# An antibody Fv against archaeal elongation factor 1-beta

The surface this binder covers is a patch of beta sheet on elongation factor 1-beta from Archaea, together with the two ends of the protein chain. Hydrophobic side chains lie across the patch, with charged ones around its rim. The binder is an antibody Fv, made of a heavy-chain and a light-chain variable domain. None of these antibodies has been made or assayed, so every structure and every effect on binding is a prediction.

Target sequence: MATVGVIIQVVPGSPDADFDKISEECSKLIKAFAETERVDVKLEPMAFGLKAIKLLFLMEEEKGDLEPLEEQLKKVEGVQNAETIDVRRTIG

Starting design: VH: EVQLVESGGGLVQPGGSLRLSCAASGFGSYFEVMHWVRQAPGKGLEWVASILVKFETTYYADSVKGRFTISADTSKNTAYLQMNSLRAEDTAVYYCARSEEGDGGYFHYWGQGTLVTVSS VL: DIQMTQSPSSLSASVGDRVTITCRASQSISNYLAWYQQKPGKAPKLLIYSASTLQSGVPSRFSGSRSGTDFTLTISSLQPEDFATYYCQQAYSKPLTFGQGTKVEIK

Co-folded model of the target and the binder:
Amino acid sequence: MATVGVIIQVVPGSPDADFDKISEECSKLIKAFAETERVDVKLEPMAFGLKAIKLLFLMEEEKGDLEPLEEQLKKVEGVQNAETIDVRRTIG
Amino acid sequence: EVQLVESGGGLVQPGGSLRLSCAASGFGSYFEVMHWVRQAPGKGLEWVASILVKFETTYYADSVKGRFTISADTSKNTAYLQMNSLRAEDTAVYYCARSEEGDGGYFHYWGQGTLVTVSS
Amino acid sequence: DIQMTQSPSSLSASVGDRVTITCRASQSISNYLAWYQQKPGKAPKLLIYSASTLQSGVPSRFSGSRSGTDFTLTISSLQPEDFATYYCQQAYSKPLTFGQGTKVEIK
């Protein structure tokens, strides 16, 4: 099975959110789900002073559906939304 | 626009080492994959190694695992293949190759190749 | 490991002929199959990926198709510049593997 690259976008509910804490907690959940030790984090401006948190990671294709992970991320304190915005096959 | 240039090939004795370089025209996507593929004289193509450049995750063919190390330096837009404990059967033209974003198992772009000869 | 078996190993054809090369995978690989052309002394060049998608800049006389684990490269009207060796390659799983090659010679 292939290794896939995944980007999940997490949107905090407030511009005053603790982005570092949210990123740390989301990364921990992703590491457990994808069985990976590396999650890269990018902050990107949105409208109204909000920033999106993009979480980039690799996982094996057989881990399957990302919906359970998205639901876990939505439960993290300060998160308004979590959505997979990119899934790409890398090496087979 | 996409250019790959290999260097570092040559003649080496069995047990020796060489480092191959592949100068690229820049690493673009976060999931970019670079590869080394080799071809023994008069033979077919053999995949050697791959790297997810930004993540530094590596994969190797069994025939080279433990002896070869693929790496990349994003500040220099260069991928490397460190070849140790070389054997006669490693004699080949070594190509670097690059995949398009989202299609990391295909070899969309190839360098010209560099010859490695392992001989007493 | 997934073995890719090409046939024929070589063929001779005239300019204008329709040429067909086949590749069989030892297991299902979905449509994760590429075809490459290699001329003597040159690097391979990607012709087709995803079994049937033509790479940018490749002439439309080249086409690919899939039936189960059997894959076909077709050159609809052979040109003198098509003298080369052709390889298939599966991209389904590591290790990435190639067929043995098919040498196409112009009569």

Residues are numbered sequentially along each chain, without an antibody numbering scheme. Each mutant is built from and compared with the reference, meaning the best design up to that point, beginning with the starting design.

## CDR-H2 and the target's last strand

What happens when heavy-chain Leu52 changes to Lys and heavy-chain Glu101 to Val? Predicted affinity falls sharply, and the reference stays. In the reference, Leu52 rests on target Leu58 and Thr90, while Glu101 forms a salt bridge with target Arg88. The mutant cannot be placed reliably on the target, so its contacts are unknown. Putting a charge on a hydrophobic patch and removing a salt bridge could both be costly, but their effects cannot be separated here.

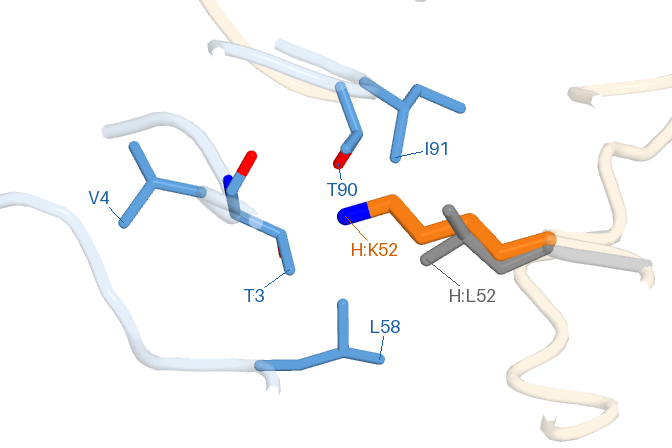
Heavy-chain Leu52 to Lys, laid onto the earlier design's pose near target Leu58, Thr90 and Ile91, with the old side chain in gray, the new one in orange and target residues in blue. These views use one predicted model apiece and draw its polar contacts as dashes; the description keeps to bonds found in a majority of the models.

How does heavy-chain Ser50 to Lys fare? The modelled interaction gets weaker, and the mutation is dropped. Ser50 only grazes target Ile91, whereas lysine lies against target Ile91 and Gly92 and hydrogen-bonds to the backbone of target Thr90. However, heavy-chain Gly104 and Gly105 lose their backbone hydrogen bonds to Thr90, and light-chain Lys94 loses one to Gly92. The long, charged side chain seems to displace better contacts than it makes.

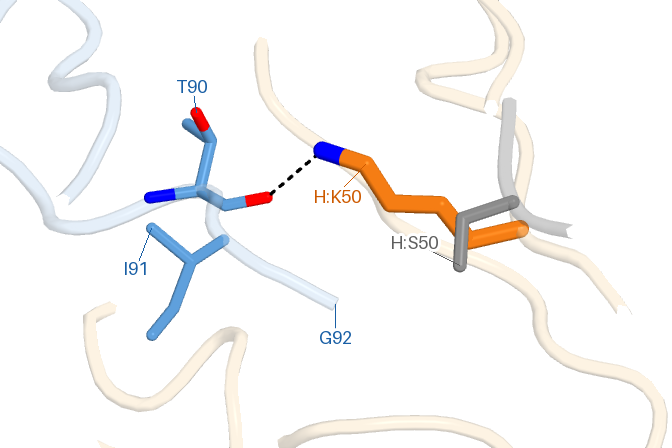
Heavy-chain Ser50 to Lys, with target Thr90, Ile91 and Gly92.

## The rim of the sheet and the chain ends

What does heavy-chain Tyr30 to Asp do? Predicted affinity increases, and this mutant becomes the reference. The tyrosine, in CDR-H1, hydrogen-bonds to target Asp40 and leans on target Asp40, Lys42 and Leu56. Aspartate gives up Asp40, keeps Leu56 and forms a salt bridge with Lys42. Neighbouring heavy-chain Phe31 now reaches Leu56 as well. A small acid that complements the lysine appears to suit this rim better than a large ring.

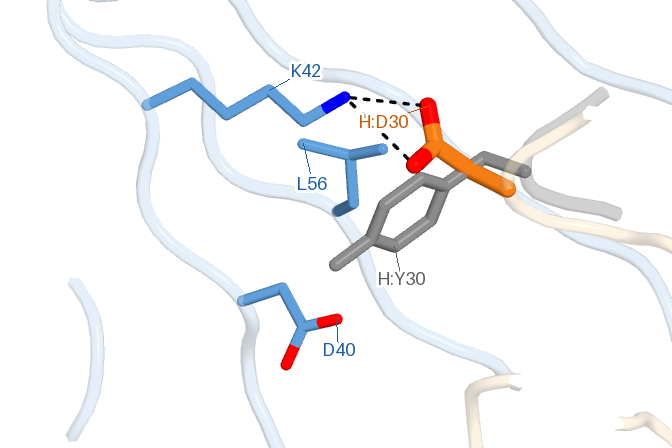
Heavy-chain Tyr30 to Asp, with target Asp40, Lys42 and Leu56.

What follows from light-chain Ser93 to Thr, in CDR-L3? Predicted binding is weaker, so serine stays. Serine has only a glancing contact with target Met1 and Gly92, and threonine makes a hydrogen bond to the Met1 backbone. Across the interface, heavy-chain Lys54 and Glu56 gain contact with target Asp40 and Arg38 respectively, while heavy-chain Asp30 comes near the like charge of Asp40. That repulsion may contribute, but the contacts do not clearly explain the result.

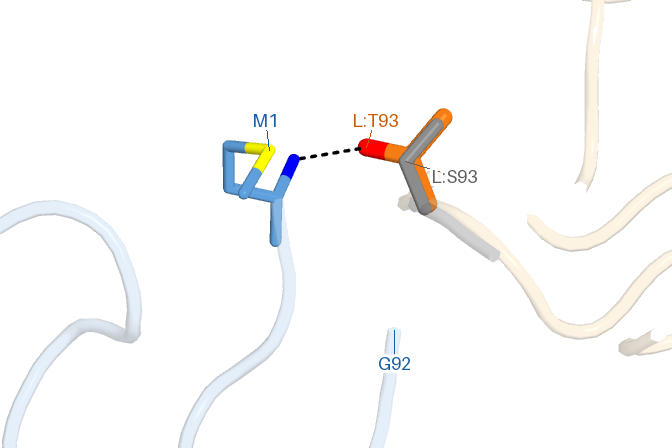
Light-chain Ser93 to Thr, with target Met1 and Gly92.

What if heavy-chain Tyr59 goes to Thr and light-chain Tyr32 to Asp? The modelled interaction gets much weaker, and neither mutation is kept. Tyr59 hydrogen-bonds to target Thr3 and covers target Ile91, but the shorter threonine makes no lasting contact. Asp32 replaces the packing of Tyr32 on target Arg89 with a salt bridge. Heavy-chain Val33 shifts from target Thr90 to Ile91, Gly104 loses its bond to Thr90, and Phe31 leaves target Leu56. The new charge pair apparently cannot offset these losses, though either mutation could be responsible.

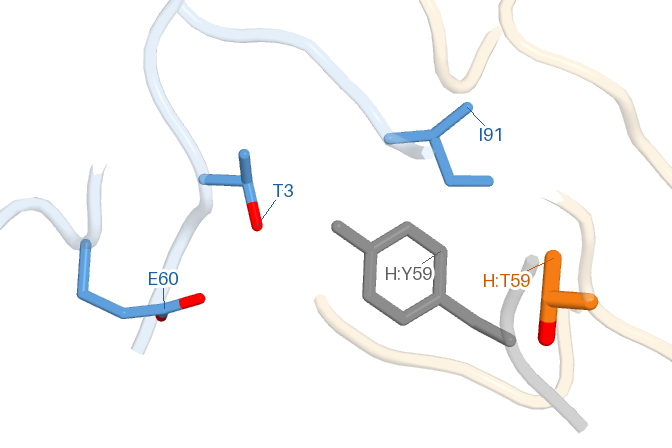
Heavy-chain Tyr59 to Thr, with target Thr3, Glu60 and Ile91.

How does the binder respond to heavy-chain Val33 to Lys together with heavy-chain Lys54 to Tyr? Predicted affinity decreases steeply, leaving the reference unchanged. Val33 normally sits against target Thr90, and Lys54 has a backbone hydrogen bond with target Arg38. No dependable pose emerges for the mutant. Lysine may be too long and polar for the valine's place, and tyrosine removes a positive charge near target Asp40, but both explanations are conjecture.

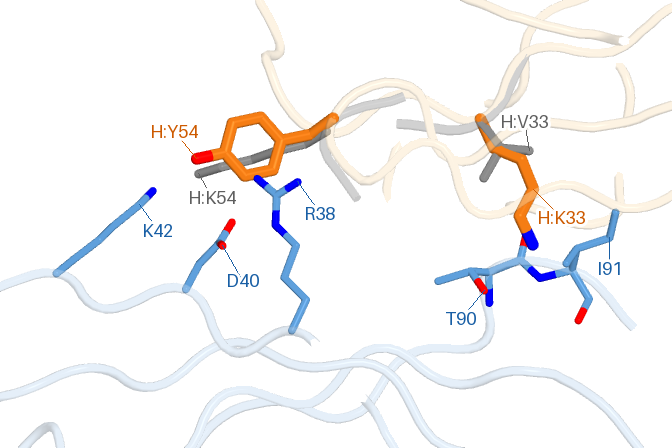
Heavy-chain Lys54 to Tyr and Val33 to Lys, laid onto the earlier design's pose, with target Arg38, Asp40, Lys42, Thr90 and Ile91.

What is the effect of light-chain Tyr92 to Pro? Predicted binding is far weaker, and the mutation is discarded. Tyr92 makes a backbone hydrogen bond with target Arg89, whereas proline pairs with the backbone of target Met1 and Ala2. Light-chain Lys94 also loses its hydrogen bonds to target Gly92. Proline restricts backbone shape, so it probably bends CDR-L3 away from its hold on the target's C-terminus.

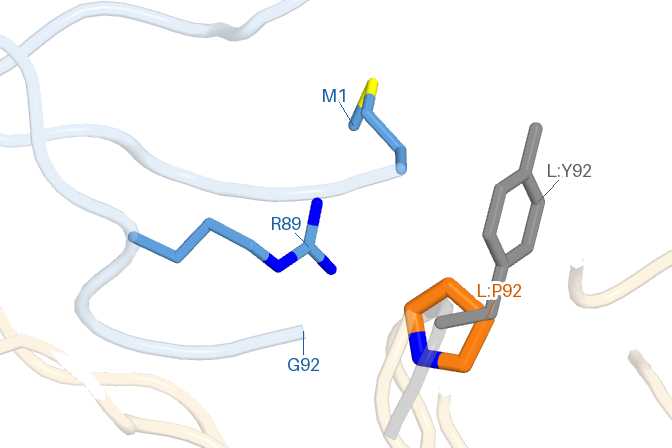
Light-chain Tyr92 to Pro, with target Met1, Arg89 and Gly92.

## CDR-H2 on the face of the sheet

What comes of heavy-chain Leu52 to Ile? Predicted affinity rises, and Ile52 joins Asp30 in the new reference. Both isomers nestle against target Leu58 and Thr90, so the contacts alone do not explain the gain. Isoleucine branches closer to the backbone, which may fit the space better or steady the loop.

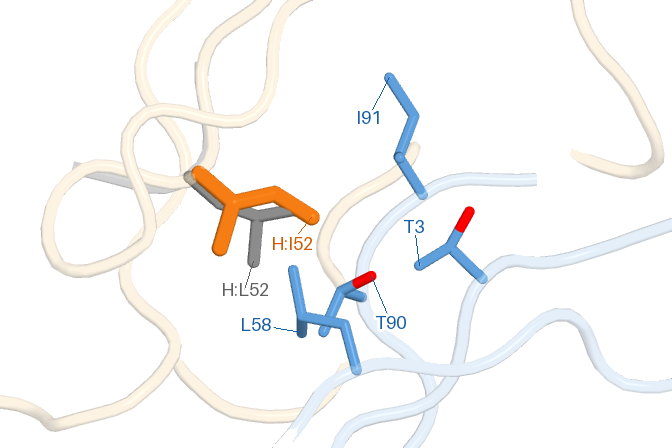
Heavy-chain Leu52 to Ile, with target Thr3, Leu58, Thr90 and Ile91.

What happens with heavy-chain Lys54 to Arg and heavy-chain Glu56 to Gly? Predicted affinity is essentially unchanged, and the reference stands. Like the lysine in this reference, arginine makes a backbone hydrogen bond with target Arg38 and a salt bridge with target Asp40, close to the like charge of target Lys42. It also reaches target Leu56. Glycine, however, gives up the salt bridge between Glu56 and Arg38, and light-chain Lys94 loses a hydrogen bond to target Thr3. Gains and losses may cancel.

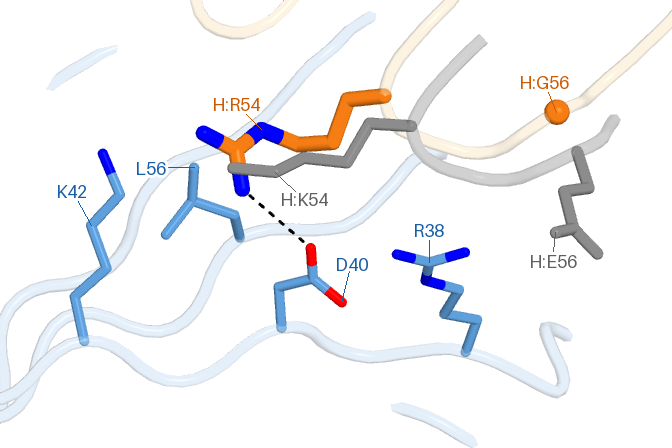
Heavy-chain Lys54 to Arg and Glu56 to Gly, with target Arg38, Asp40, Lys42 and Leu56.

And if heavy-chain Lys54 to Arg is paired with heavy-chain Thr57 to Lys? The modelled interaction gets stronger, and both mutations pass into the reference. Arg54 keeps the lysine's polar contacts and adds packing against target Asp40 and Leu56. Lys57 touches target Leu58, as threonine does. Arginine's broad, flat tip and lysine's long hydrocarbon stem could each cover more of the sheet, but neither mutation is tried alone, so the credit belongs to the pair.

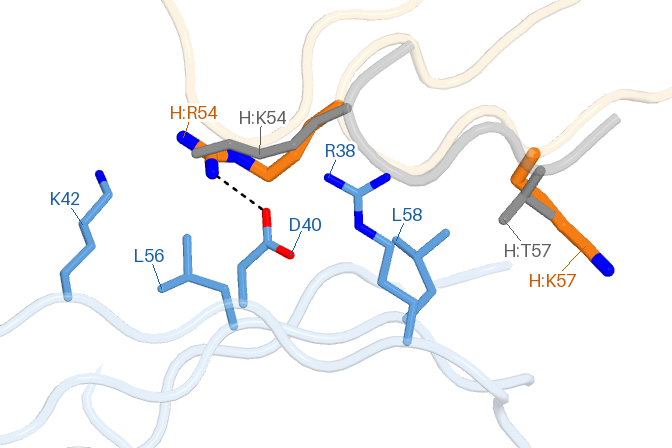
Heavy-chain Lys54 to Arg and Thr57 to Lys, with target Arg38, Asp40, Lys42, Leu56 and Leu58.

How do heavy-chain Phe55 to Met and light-chain Tyr32 to Arg work out together? Predicted affinity falls a long way, and both are set aside. Phe55 spreads over target Arg38, Leu56, Phe57 and Leu58. Methionine loses Leu56, although it adds contact with target Asp40 and a backbone hydrogen bond with Arg38. Arg32 still lies against target Arg89 and bonds to the backbone of target Gly92, but it brings two positive charges together. Heavy-chain Arg54 also loses its salt bridge and its contact with Leu56, while heavy-chain Glu56 pairs with Arg38. Poorer coverage and repulsion are both plausible causes.

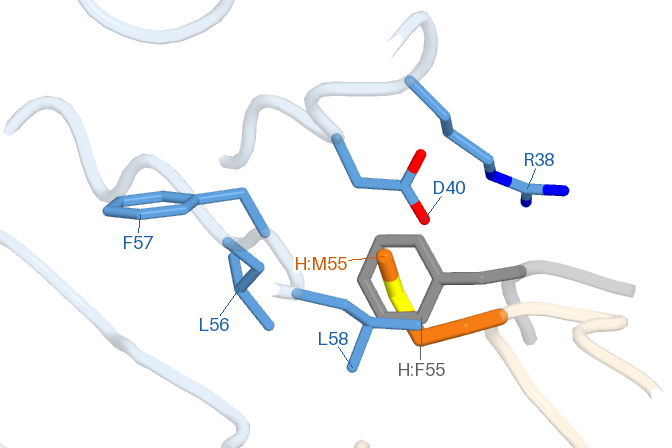
Heavy-chain Phe55 to Met, with target Arg38, Asp40, Leu56, Phe57 and Leu58.

What about heavy-chain Ser50 to Ala? Predicted binding is about the same, so the reference keeps its serine. Either side chain merely brushes target Ile91, which suggests that the serine hydroxyl contributes little.

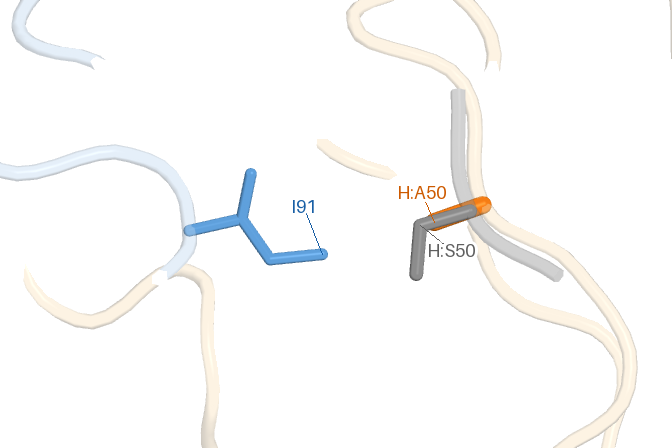
Heavy-chain Ser50 to Ala, with target Ile91.

## The hydrophobic patch and its borders

What results from heavy-chain Phe31 to Ala with heavy-chain Gly102 to Gln? Predicted binding is much weaker, and the mutant is rejected. Phe31 spans the sheet, touching target Gly5, Val6, Ile7, Leu56, Leu58, Arg88 and Thr90, and alanine holds none of these contacts. Gln102 settles against target Arg88, which glycine scarcely reaches. Heavy-chain Asp30 also loses target Lys42 and Leu56, and heavy-chain Val33 loses Thr90. Removing the ring is the likelier cause, although the glutamine may share the blame.

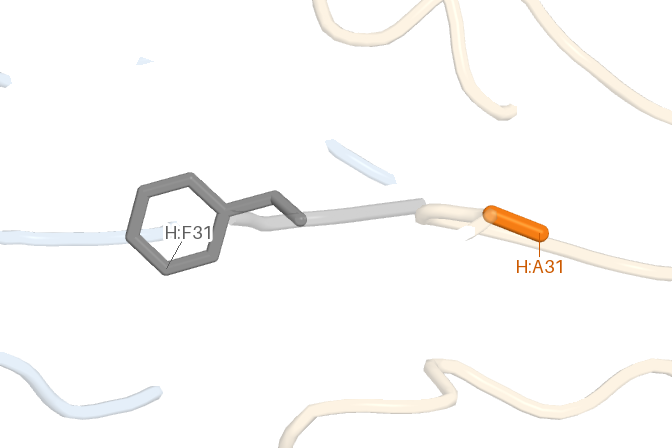
Heavy-chain Phe31 to Ala, with the old binder laid onto the new pose and no target residue near enough to draw.

How does heavy-chain Phe55 to Gln behave? Predicted affinity decreases, so phenylalanine remains. Glutamine keeps target Leu58 but lets go of target Arg38, Leu56 and Phe57. As in the Met55 mutant, heavy-chain Glu56 gains a salt bridge with Arg38, while heavy-chain Arg54 loses target Asp40 as a charge partner and no longer touches Leu56. The ring probably both covers the hydrophobic surface and helps position its neighbour.

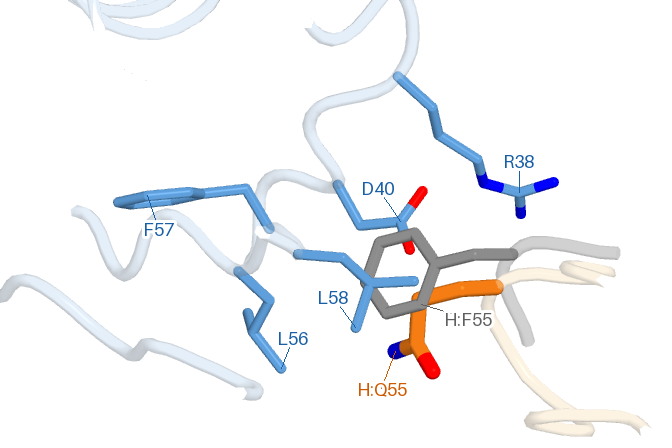
Heavy-chain Phe55 to Gln, with target Arg38, Asp40, Leu56, Phe57 and Leu58.

What happens when heavy-chain Ser50 changes to Leu and light-chain Tyr92 to Asp? The modelled interaction holds roughly steady, and neither mutation is adopted. Leucine makes fuller contact with target Ile91 than serine does, but heavy-chain Val33 and Ile52 lose target Thr90, and heavy-chain Tyr59 loses its bond to target Thr3. Asp92 gives up the tyrosine's contact with target Met1 yet, unlike proline, keeps the backbone hydrogen bond with target Arg89. The backbone may matter more than the ring here, although the two mutations could be masking each other.

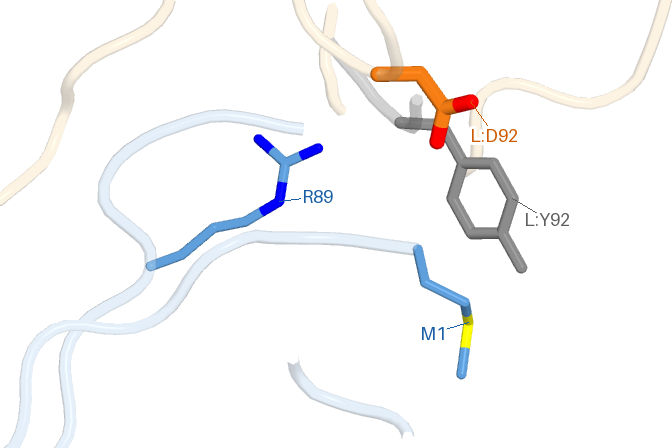
Light-chain Tyr92 to Asp, with target Met1 and Arg89.

Where does heavy-chain Ile52 to Gln lead? The modelled interaction gets weaker, and isoleucine is retained. In this reference Ile52 touches target Thr3, Leu58 and Thr90. Glutamine loses Thr3, while heavy-chain Phe55 picks up target Asp40. A polar amide is probably a poor match for this largely nonpolar spot, consistent with the better showing of isoleucine and leucine.

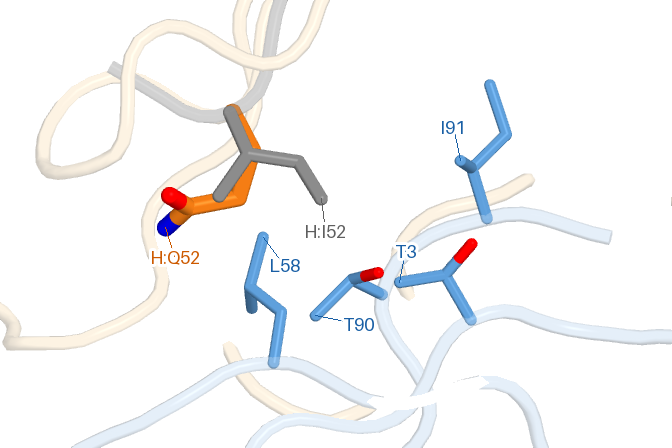
Heavy-chain Ile52 to Gln, with target Thr3, Leu58, Thr90 and Ile91.

What does heavy-chain Asp30 to Trp do? Predicted affinity falls, and aspartate stays. Tryptophan still touches target Leu56 but cannot form the salt bridge with target Lys42. Heavy-chain Arg54 also loses its salt bridge with target Asp40 and its contact with Leu56. As the comparison with tyrosine suggests, charge seems more useful here than aromatic bulk.

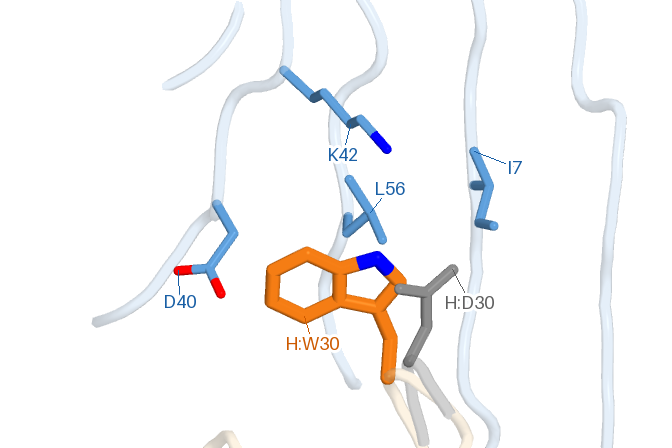
Heavy-chain Asp30 to Trp, with target Ile7, Asp40, Lys42 and Leu56.

## What this target wants from a binder

The best design overall carries four heavy-chain mutations: Tyr30 to Asp, Leu52 to Ile, Lys54 to Arg and Thr57 to Lys. Its predicted binding is much stronger than that of the starting design, and its interface is modelled with confidence.

Final design: VH: EVQLVESGGGLVQPGGSLRLSCAASGFGSDFEVMHWVRQAPGKGLEWVASIIVRFEKTYYADSVKGRFTISADTSKNTAYLQMNSLRAEDTAVYYCARSEEGDGGYFHYWGQGTLVTVSS VL: DIQMTQSPSSLSASVGDRVTITCRASQSISNYLAWYQQKPGKAPKLLIYSASTLQSGVPSRFSGSRSGTDFTLTISSLQPEDFATYYCQQAYSKPLTFGQGTKVEIK

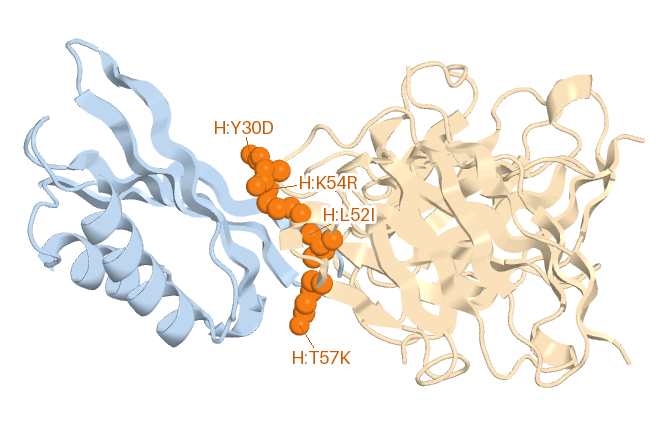
The whole final complex, with the target in pale blue, the binder in pale orange and the side chains that differ from the start as orange spheres.

The predictions favor hydrophobic cover over target Leu56, Leu58 and Thr90, supplied by aromatic rings at heavy-chain positions 31 and 55 and branched aliphatic side chains at 33 and 52, with isoleucine preferred at 52. At the rim they favor complementary charges: heavy-chain Asp30 facing target Lys42, and heavy-chain Arg54, which comes paired with Lys57, facing target Asp40. Heavy-chain Glu101 likewise faces target Arg88, though it is never tested alone.

Along the target's C-terminal stretch, the favored designs preserve backbone hydrogen bonds from heavy-chain Gly104 and Gly105 to target Thr90, from light-chain Ala91 and Tyr92 to target Arg89, and from light-chain Lys94 to target Gly92. They also keep heavy-chain Tyr59 on target Ile91 and light-chain Tyr32 on Arg89, although these rings are only ever changed in double mutants. Heavy-chain position 50 tolerates small, uncharged side chains, and possibly leucine.

The predictions disfavor polar replacements on the hydrophobic patch, large rings at heavy-chain position 30, lysine at heavy-chain position 50, and proline at 92 or threonine at 93 in the light chain. Above all, they favor new contacts that leave the existing packing and backbone hydrogen bonds intact.